The target, a uracil-DNA glycosylase-like domain-containing protein from Bacteroidota (possibly just one domain of it): MSDFETKRKKWLEEVAEGCHKLAITDKDNPDFYVFQSKSDFESPELLIIGANPGSFVKYIDSNPYKEKGYRDKNNLGYDSNQYIENENNPKWKINKPILKMFTEIDARKALENSVIMNAVYFNTAKITDLKKYRNGKDMIDFCTDKTREFIYEILKPKNILFLGIDAPKWMKVKFDRQTDTVLETDDKLFLIQSKQIESINHFLIYHPSMNQKFNSGKNLELKRNYFNEYFKK

The starting design, an 85-residue minibinder: MSSKIMTPEEMLEELKDIVSTFRIKFRAYSHWAKDLIKEYAESGGKDEEIGEFILEALEKLIDAIKDFRDEMRDYRRDVRESIRQ

Structure prediction before any mutation:
């Protein structure tokens, strides 16, 4: 078993146990899952990361250690790229702008083979809703520490795409509006911020589900042209 | 209920980050709302889907203000603990 496979297996076991311990402390605590893609290969071309999963289900109402999808201990989540699998699913709203930004062969391949996860694994409408729970701070701290470990010490993706203005802070990444903005709207709002830290390129876009202004029309086309060119081999 | 202990330089950087995040959100969502209101007016005030998007943009503005208030409150607590360490 490779060093990557050994570290990933240990990481999955620690996260499953840690999240279970946090979830079981109160009957009202939310459920959790980690990945919306496969995660069993090192150094993917692209990692996509948001803040946390957005649907609420109580953990105690769920079967712990479920074999279904996003609770499989081999991946702690879905074992296939959910953005691609739900390309034609109208209930999936966040993947539409992403699918439209990564359309030429090399960019589409990067998306198809991407790792997709959130910084915090517990299911609430917003990450700040976790503050309602007695151990919510512990959930956030545990998840963000484990996510930074996975990304920077185990997975080591070549490129990271943050979804939403708040997502970078959980990975302790700060963008400077003046120096890091690489693409803007006509009215001078950023469309893409980009920053290289060591050997990894970090990108920030506004969250795909929130804004028709930033994720449709001309502005979506500008982002599409940018990412299609960036990933071109 | 532990607080973050900060140096004076860290205090300045955290404040800049909180303010910058708010300015970005407020400007983005107000421009979005303005564009939607213009489009709604062009429809003669009759496009219900655009009307609902206006309400969503305004809700995001309100959320940004609430988030800013909450972050500043947490920041003030962290500054207090750092000064009194």
């Amino acid at each position: 078993m490779s060093d990557f496979e050994t570290k990933r297996k240990k990481w999955l076991e620690e996260v499953a146990e840690g999240c279970h311990k946090l979830a079981i402390t109160d009957k009202d605590n939310p459920d959790f899952y980690v990945f919306q893609s496969k995660s069993d290969f090192e150094s993917p071309e692209l990692l996509i990361i948001g803040a946390n999963p957005g649907s609420f289900v109580k953990y105690i109402d769920s079967n712990p250690y479920k074999e279904k999808g996003y609770r499989d201990k081999n991946n702690l989540g879905y074992d296939s790229n959910q953005y691609i699998e739900n390309e034609n699913n109208p209930k999936w709203k966040i993947n539409k702008p992403i699918l439209k930004m990564f359309t030429e062969i090399d960019a589409r391949k990067a998306l198809e083979n991407s790792v997709i996860m959130n910084a915090v694994y517990f299911n609430t409408a917003k990450i700040t809703d976790l503050k309602k729970y007695r151990n919510g701070k512990d959930m956030i701290d545990f998840c963000t520490d484990k996510t930074r470990e996975f990304i920077y010490e185990i997975l080591k993706p070549k490129n990271i795409l943050f979804l939403g203005i708040d997502a970078p802070k959980w990975m302790k990444v700060k963008f400077d509006r003046q120096t890091d903005t690489v693409l803007e709207t006509d009215d001078k709002l950023f469309l893409i911020q980009s920053k290289q830290i060591e050997s990894i390129n970090h990108f920030l876009i506004y969250h795909p589900s929130m804004n028709q202004k930033f994720n449709s029309g001309k502005n979506l086309e500008l982002k599409r042209n940018y990412f299609n060119e960036y990933f071109k081999k | 209920m532990s607080s973050k202990i900060m140096t004076p330089e860290e205090m300045l950087e955290e404040l800049k980050d909180i303010v910058s995040t708010f300015r970005i959100k407020f400007r983005a969502y107000s421009h979005w709302a303005k564009d939607l209101i213009k489009e709604y007016a062009e429809s003669g005030g009759k496009d219900e889907e655009i009307g609902e998007f206006i309400l969503e943009a305004l809700e995001k503005l309100i959320d940004a203000i609430k988030d800013f208030r909450d972050e500043m409150r947490d920041y003030r607590r962290d500054v207090r603990e750092s000064i009194r360490q």

The site was built mostly from target loops. Ile165, Leu189, Phe190, Tyr206, Met210 and Phe214 offered nonpolar surface, among polar and charged residues such as Asp166, Asp187, Gln212 and Lys213. The binder's first helix made most of the contacts, while its second reached the target's Gln212, Lys131 and Lys169.

All structures and binding effects here were computed, not measured. Each mutant was made from the running best, initially the starting design, and compared with it.

## Mutant 1: Lys25Asn

Compared with the running best, Lys25Asn produced far looser predicted binding. On the binder's first helix, Lys25 had rested against the target's Ile165 and formed a salt bridge with Asp166. Asparagine is shorter and neutral, so it probably could not do both jobs, though the mutant had no reliable pose in which to check this.

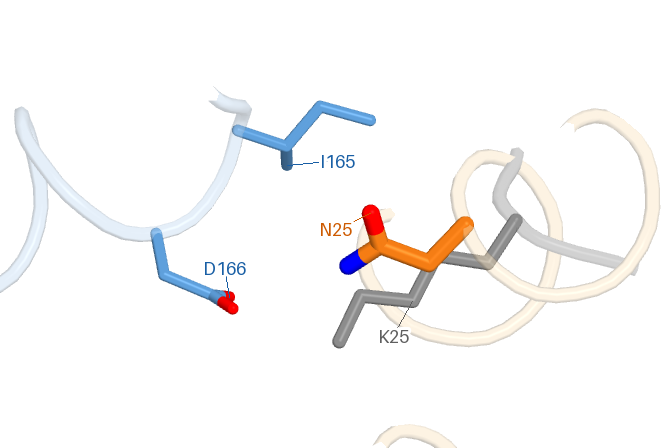
Lys25Asn beside the target's Ile165 and Asp166, with the old side chain in gray, the new one in orange and target residues in blue. Each close-up shows one of several predicted models, with close polar atoms joined by dashes; the description keeps to bonds found in a majority of the models.

## Mutant 2: Arg27Gln, Ala28Arg, Asp35Gly, Leu36Tyr

Under these four first-helix replacements, predicted affinity fell steeply, and the binder could not be placed with confidence. Its Ala28 had sat against the target's Tyr206 and Phe214, where a long, charged arginine may not fit. Also at stake were Arg27's hydrogen bonds to the target backbone at Asp187 and Lys188, and Asp35's salt bridge to the target's Lys213. No single replacement could be blamed.

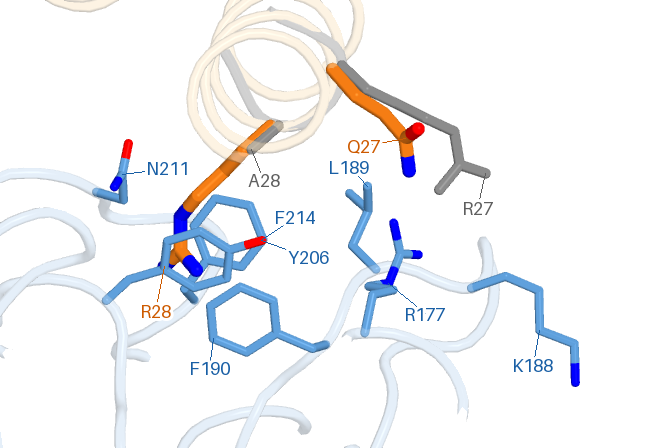
Arg27Gln and Ala28Arg laid onto the earlier design's pose, near the target's Arg177, Leu189, Tyr206 and Phe214.

## Mutant 3: Glu71Lys

Glu71Lys was flagged for a large drop in computed affinity. Glu71, on the binder's second helix, had formed a salt bridge with the target's Lys169. No dependable pose emerged, but reversing the charge likely turned that attraction into repulsion.

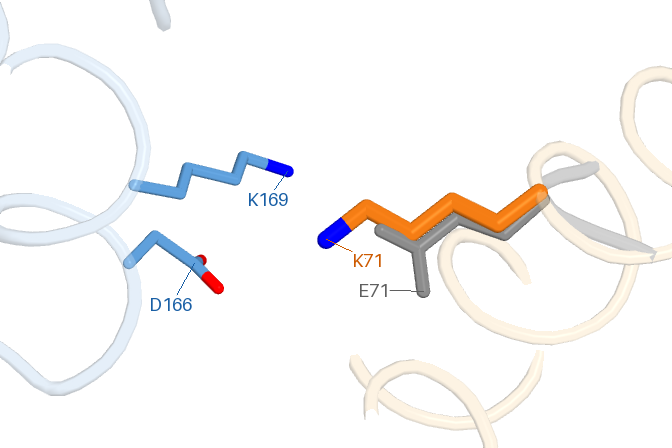
Glu71Lys laid onto the earlier design's pose, with the target's Asp166 and Lys169.

## Mutant 4: Ala28Met, Trp32Leu

The predicted outcome of this pair was a large loss of binding, with no convincing pose. Methionine may have crowded the target's Tyr206 and Phe214, where alanine had fitted. One helical turn along, leucine replaced a broad ring that had lain against the target's Met210 and Lys213. Either change could have been responsible.

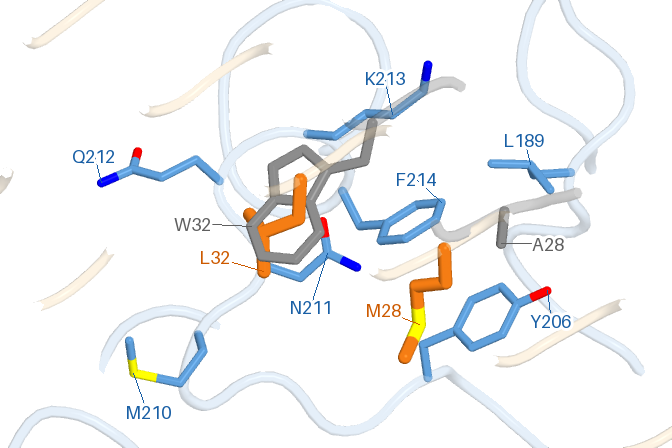
Trp32Leu and Ala28Met among the target's Tyr206, Met210, Lys213 and Phe214.

## Mutant 5: Ala28Glu, Tyr29Thr, Trp32Leu, Phe53His

With these four replacements applied, binding was expected to be greatly reduced. The binder gave up Tyr29 and Trp32, both against the target's Met210, and Phe53, against its Gln212. Glutamate also brought a charge to a position that had faced aromatic rings. Each was a plausible cost, but the pose was too uncertain to show new contacts.

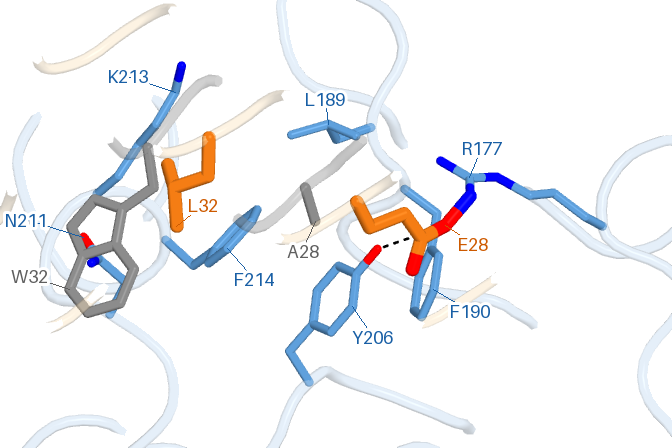
Ala28Glu and Trp32Leu with the target's Phe190, Tyr206, Lys213 and Phe214.

## Mutant 6: Arg27Asn

Arg27Asn gave looser modelled binding than the running best. The binder's arginine had leaned on the target's Leu189 and hydrogen-bonded to the backbone of Asp187 and Lys188, whereas asparagine only grazed Leu189. Arginine's reach apparently outweighed the cost of sitting near the target's positively charged Arg177.

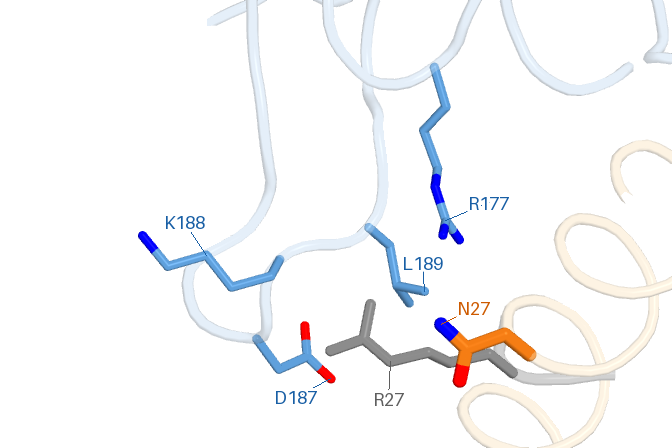
Arg27Asn beside the target's Arg177, Asp187, Lys188 and Leu189.

## Mutant 7: Ile24Pro, Arg27Ala, Leu36Phe, Lys60Gln

Under this set, computed affinity moved sharply downward, leaving no trustworthy pose. The binder's Ile24 had contacted the target's Phe190, and proline, which lacks a backbone NH, may also have distorted the first helix. Alanine could not supply Arg27's hydrogen bonds. Binder positions 36 and 60 had made little or no steady contact, though their replacements could also have contributed.

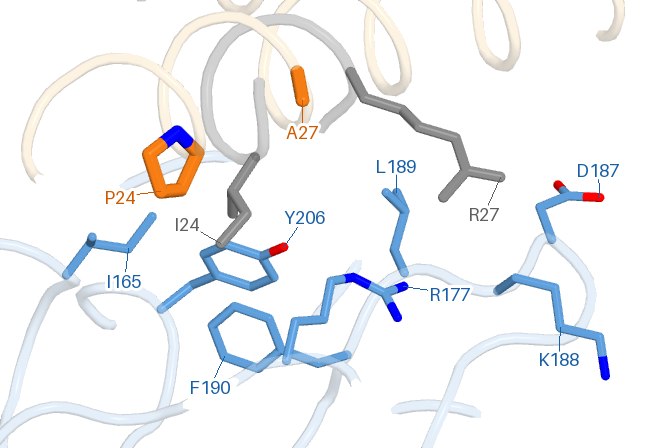
Arg27Ala and Ile24Pro near the target's Asp187, Lys188, Leu189 and Phe190.

## Mutant 8: Trp32Phe, Asp35Glu, Lys60Met, Glu71Pro

This mutant registered a large fall in predicted affinity, and its placement was unresolved. Trp32Phe and Asp35Glu kept similar chemistry beside the target's Lys213. Glu71Pro was more drastic, removing the partner of the target's Lys169 and putting proline into the second helix. That made it a likely culprit, but it was not tested alone.

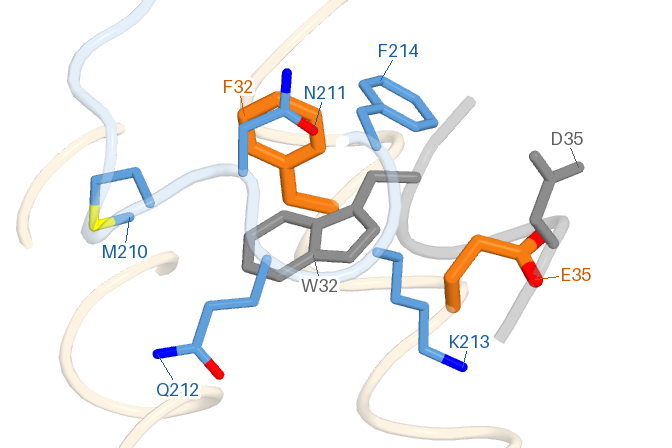
Trp32Phe and Asp35Glu along the target's loop from Met210 to Phe214.

## Mutant 9: His31Trp, Asp35Gly

The result of these first-helix replacements was a loss of predicted binding. Tryptophan kept histidine's contacts with the target's Asp187 and Leu189 and added Lys213 and Phe214. Glycine, however, gave up the salt bridge to Lys213, and the binder's Arg27 lost its hydrogen bond to the target's Lys188 backbone. Those losses, perhaps with glycine's tendency to loosen helices, seemed to outweigh the extra packing.

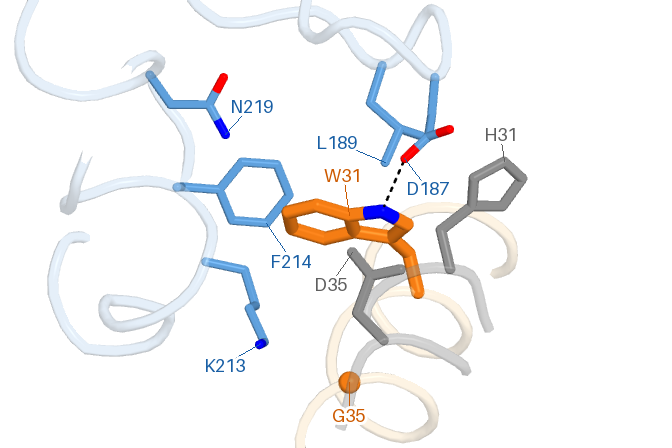
His31Trp and Asp35Gly with the target's Asp187, Leu189, Lys213 and Phe214.

## Mutant 10: Thr21Val, Asp35Ser

With this pair in the first helix, modelled binding was much reduced, and no clear pose remained. Serine could not reproduce Asp35's salt bridge to the target's Lys213, while the binder's Thr21 had only brushed the target's Ile165 and Asp166. The contacts did not fully explain so large a drop.

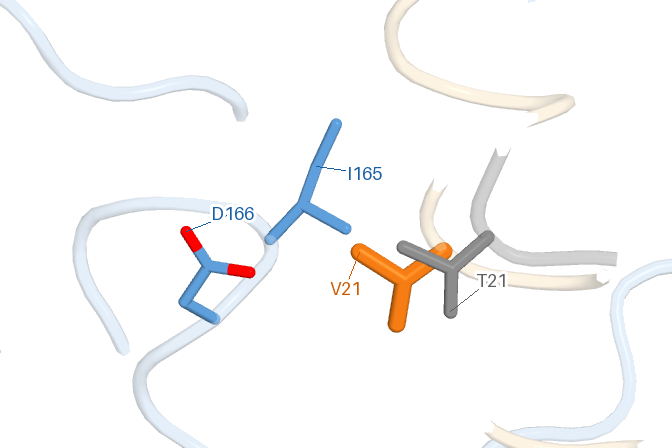
Thr21Val next to the target's Ile165 and Asp166.

## Mutant 11: Trp32Asn

Set against the running best, still the starting design, Trp32Asn produced tighter predicted binding. Tryptophan had lain against the target's Met210 and Lys213. Asparagine nestled against Asn211 and Lys213 and hydrogen-bonded to the backbone of Gln212 and Lys213.

Loops often leave backbone groups free to pair with a small amide. Here that apparently repaid some lost packing, including that of the binder's Tyr29 on the target's Met210. Trp32Asn was carried forward.

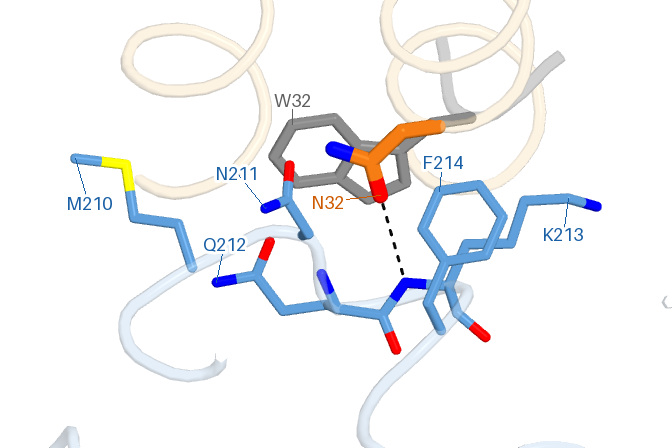
Trp32Asn against the target's Met210, Asn211, Gln212, Lys213 and Phe214.

## Mutant 12: His31Ser, Asp35Tyr

Under these two replacements, predicted affinity moved upward. Serine hydrogen-bonded to the target's Lys213, where histidine had bonded to Asp187. Tyrosine gave up the salt bridge to Lys213 but lay along Gln212 and Lys213 and hydrogen-bonded to Ser216. Elsewhere, the binder's Tyr29 gained contact with the target's Ile165, and its Asp74 lost a salt bridge to the target's Lys131.

Tyrosine may have offered surface that glycine, serine and glutamate at position 35 had not, though its share of the gain was not isolated. Both replacements joined the running best.

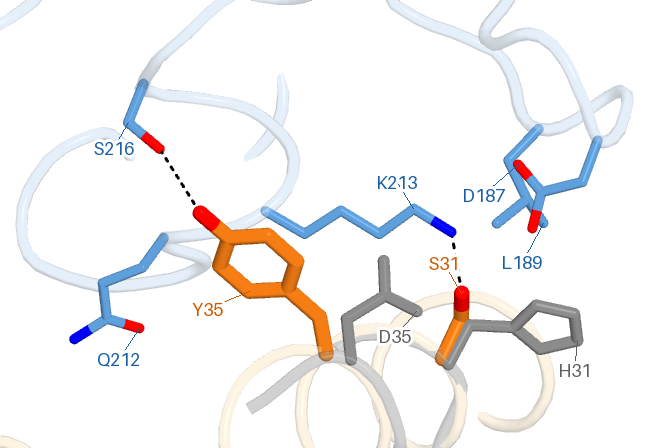
His31Ser and Asp35Tyr with the target's Asp187, Gln212, Lys213 and Ser216.

## Mutant 13: Asp17Glu, Arg27Lys, Lys60Pro, Asp67Glu

This combination was marked down in computed affinity. Glu17 lost aspartate's salt bridge to the target's Lys174, and Lys27 lost arginine's hydrogen bond to the target's Asp187 backbone, so keeping the charge did not keep the contacts. In the second helix, Glu67 stayed near the target's like-charged Asp166, and Pro60 still touched its Met210 but may have strained the helix. The binder's Ile24 and Phe53 also lost packing, so the cost may have been shared.

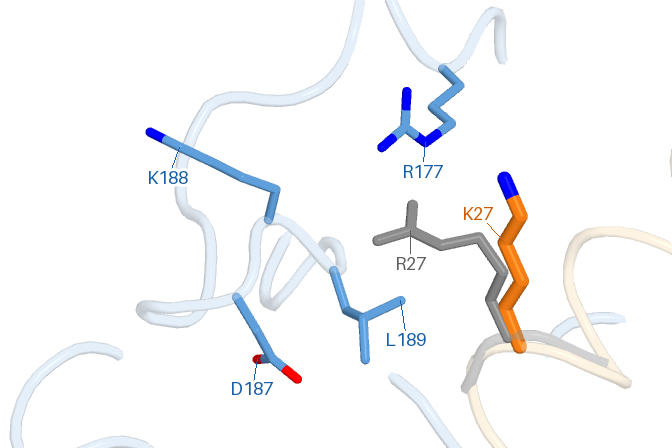
Arg27Lys near the target's Arg177, Asp187, Lys188 and Leu189.

## Mutant 14: Asn32Gln

The outcome of Asn32Gln was a large predicted loss of binding. Glutamine touched the target's Met210 and Lys213 but made none of asparagine's hydrogen bonds to Gln212 and Lys213. The two side chains differ by one methylene, which suggested that the amide had to sit at just the right distance from the loop's backbone.

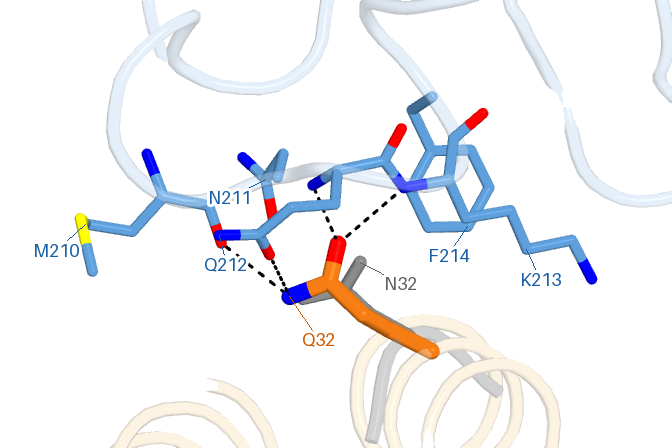
Asn32Gln beside the target's loop from Met210 to Phe214.

## Mutant 15: Met6Leu, Leu36Asn, Phe53Tyr, Lys60Phe

With these four applied, binding was predicted to be enhanced. The binder's Leu36 had simply rested on the target's Gln212, whereas asparagine hydrogen-bonded to that side chain and to the backbone of Asn211 and Gln212. On the second helix, Tyr53 kept the contact with the target's Gln212 and added Asn211, while Phe60 kept its Met210 and added Ser209. Position 6, in a binder loop, had no lasting contact before or after.

Fuller engagement of this target loop probably explained the gain, though no one replacement could take the credit. All four were kept.

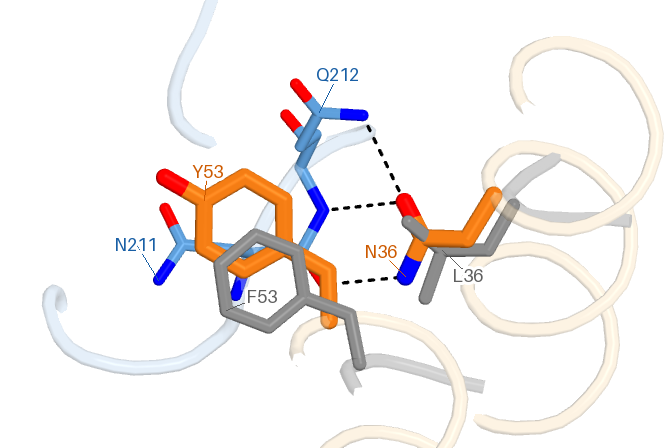
Leu36Asn and Phe53Tyr with the target's Asn211 and Gln212.

## What this target wants from a binder

The overall best was mutant 15, which carried Met6Leu, His31Ser, Trp32Asn, Asp35Tyr, Leu36Asn, Phe53Tyr and Lys60Phe. It was predicted to bind far better than the starting design, with a confidently modelled interface.

Its sequence: MSSKILTPEEMLEELKDIVSTFRIKFRAYSSNAKYNIKEYAESGGKDEEIGEYILEALEFLIDAIKDFRDEMRDYRRDVRESIRQ

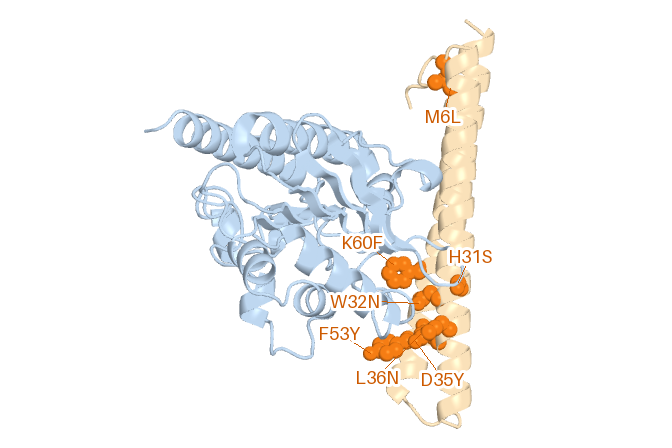
The whole final complex, with the target in pale blue, the binder in pale orange and side chains that differ from the start as orange spheres.

The predictions favored short amides facing the backbone of the target's Asn211 to Lys213. The clearest case was the binder's Asn32, with Asn36 playing a similar part. Around them, they favored a small hydrogen-bonding Ser31 and aromatic Tyr35, Tyr53 and Phe60, although these, like Asn36, arrived only in combinations.

Nonpolar packing came from the binder's Ile24 on the target's Phe190, small Ala28 against its Tyr206 and Phe214, and Tyr29 on its Ile165 and Met210. Single replacements supported keeping Lys25 opposite the target's Asp166, Glu71 opposite its Lys169, and long Arg27 beside its Leu189, though that arginine's backbone hydrogen bonds were absent from the final model. The binder's acidic Asp17, Glu56, Asp63 and Asp74 paired in that model with the target's Lys174, Lys93, Lys126 and Lys131, respectively.

The predictions disfavored lengthening the binder's Asn32 to glutamine, shortening Lys25 or Arg27 to asparagine, and reversing the charge at position 71. On the weaker evidence of combined replacements, they also argued against larger residues at 28, glycine or serine at 35, and proline in either helix.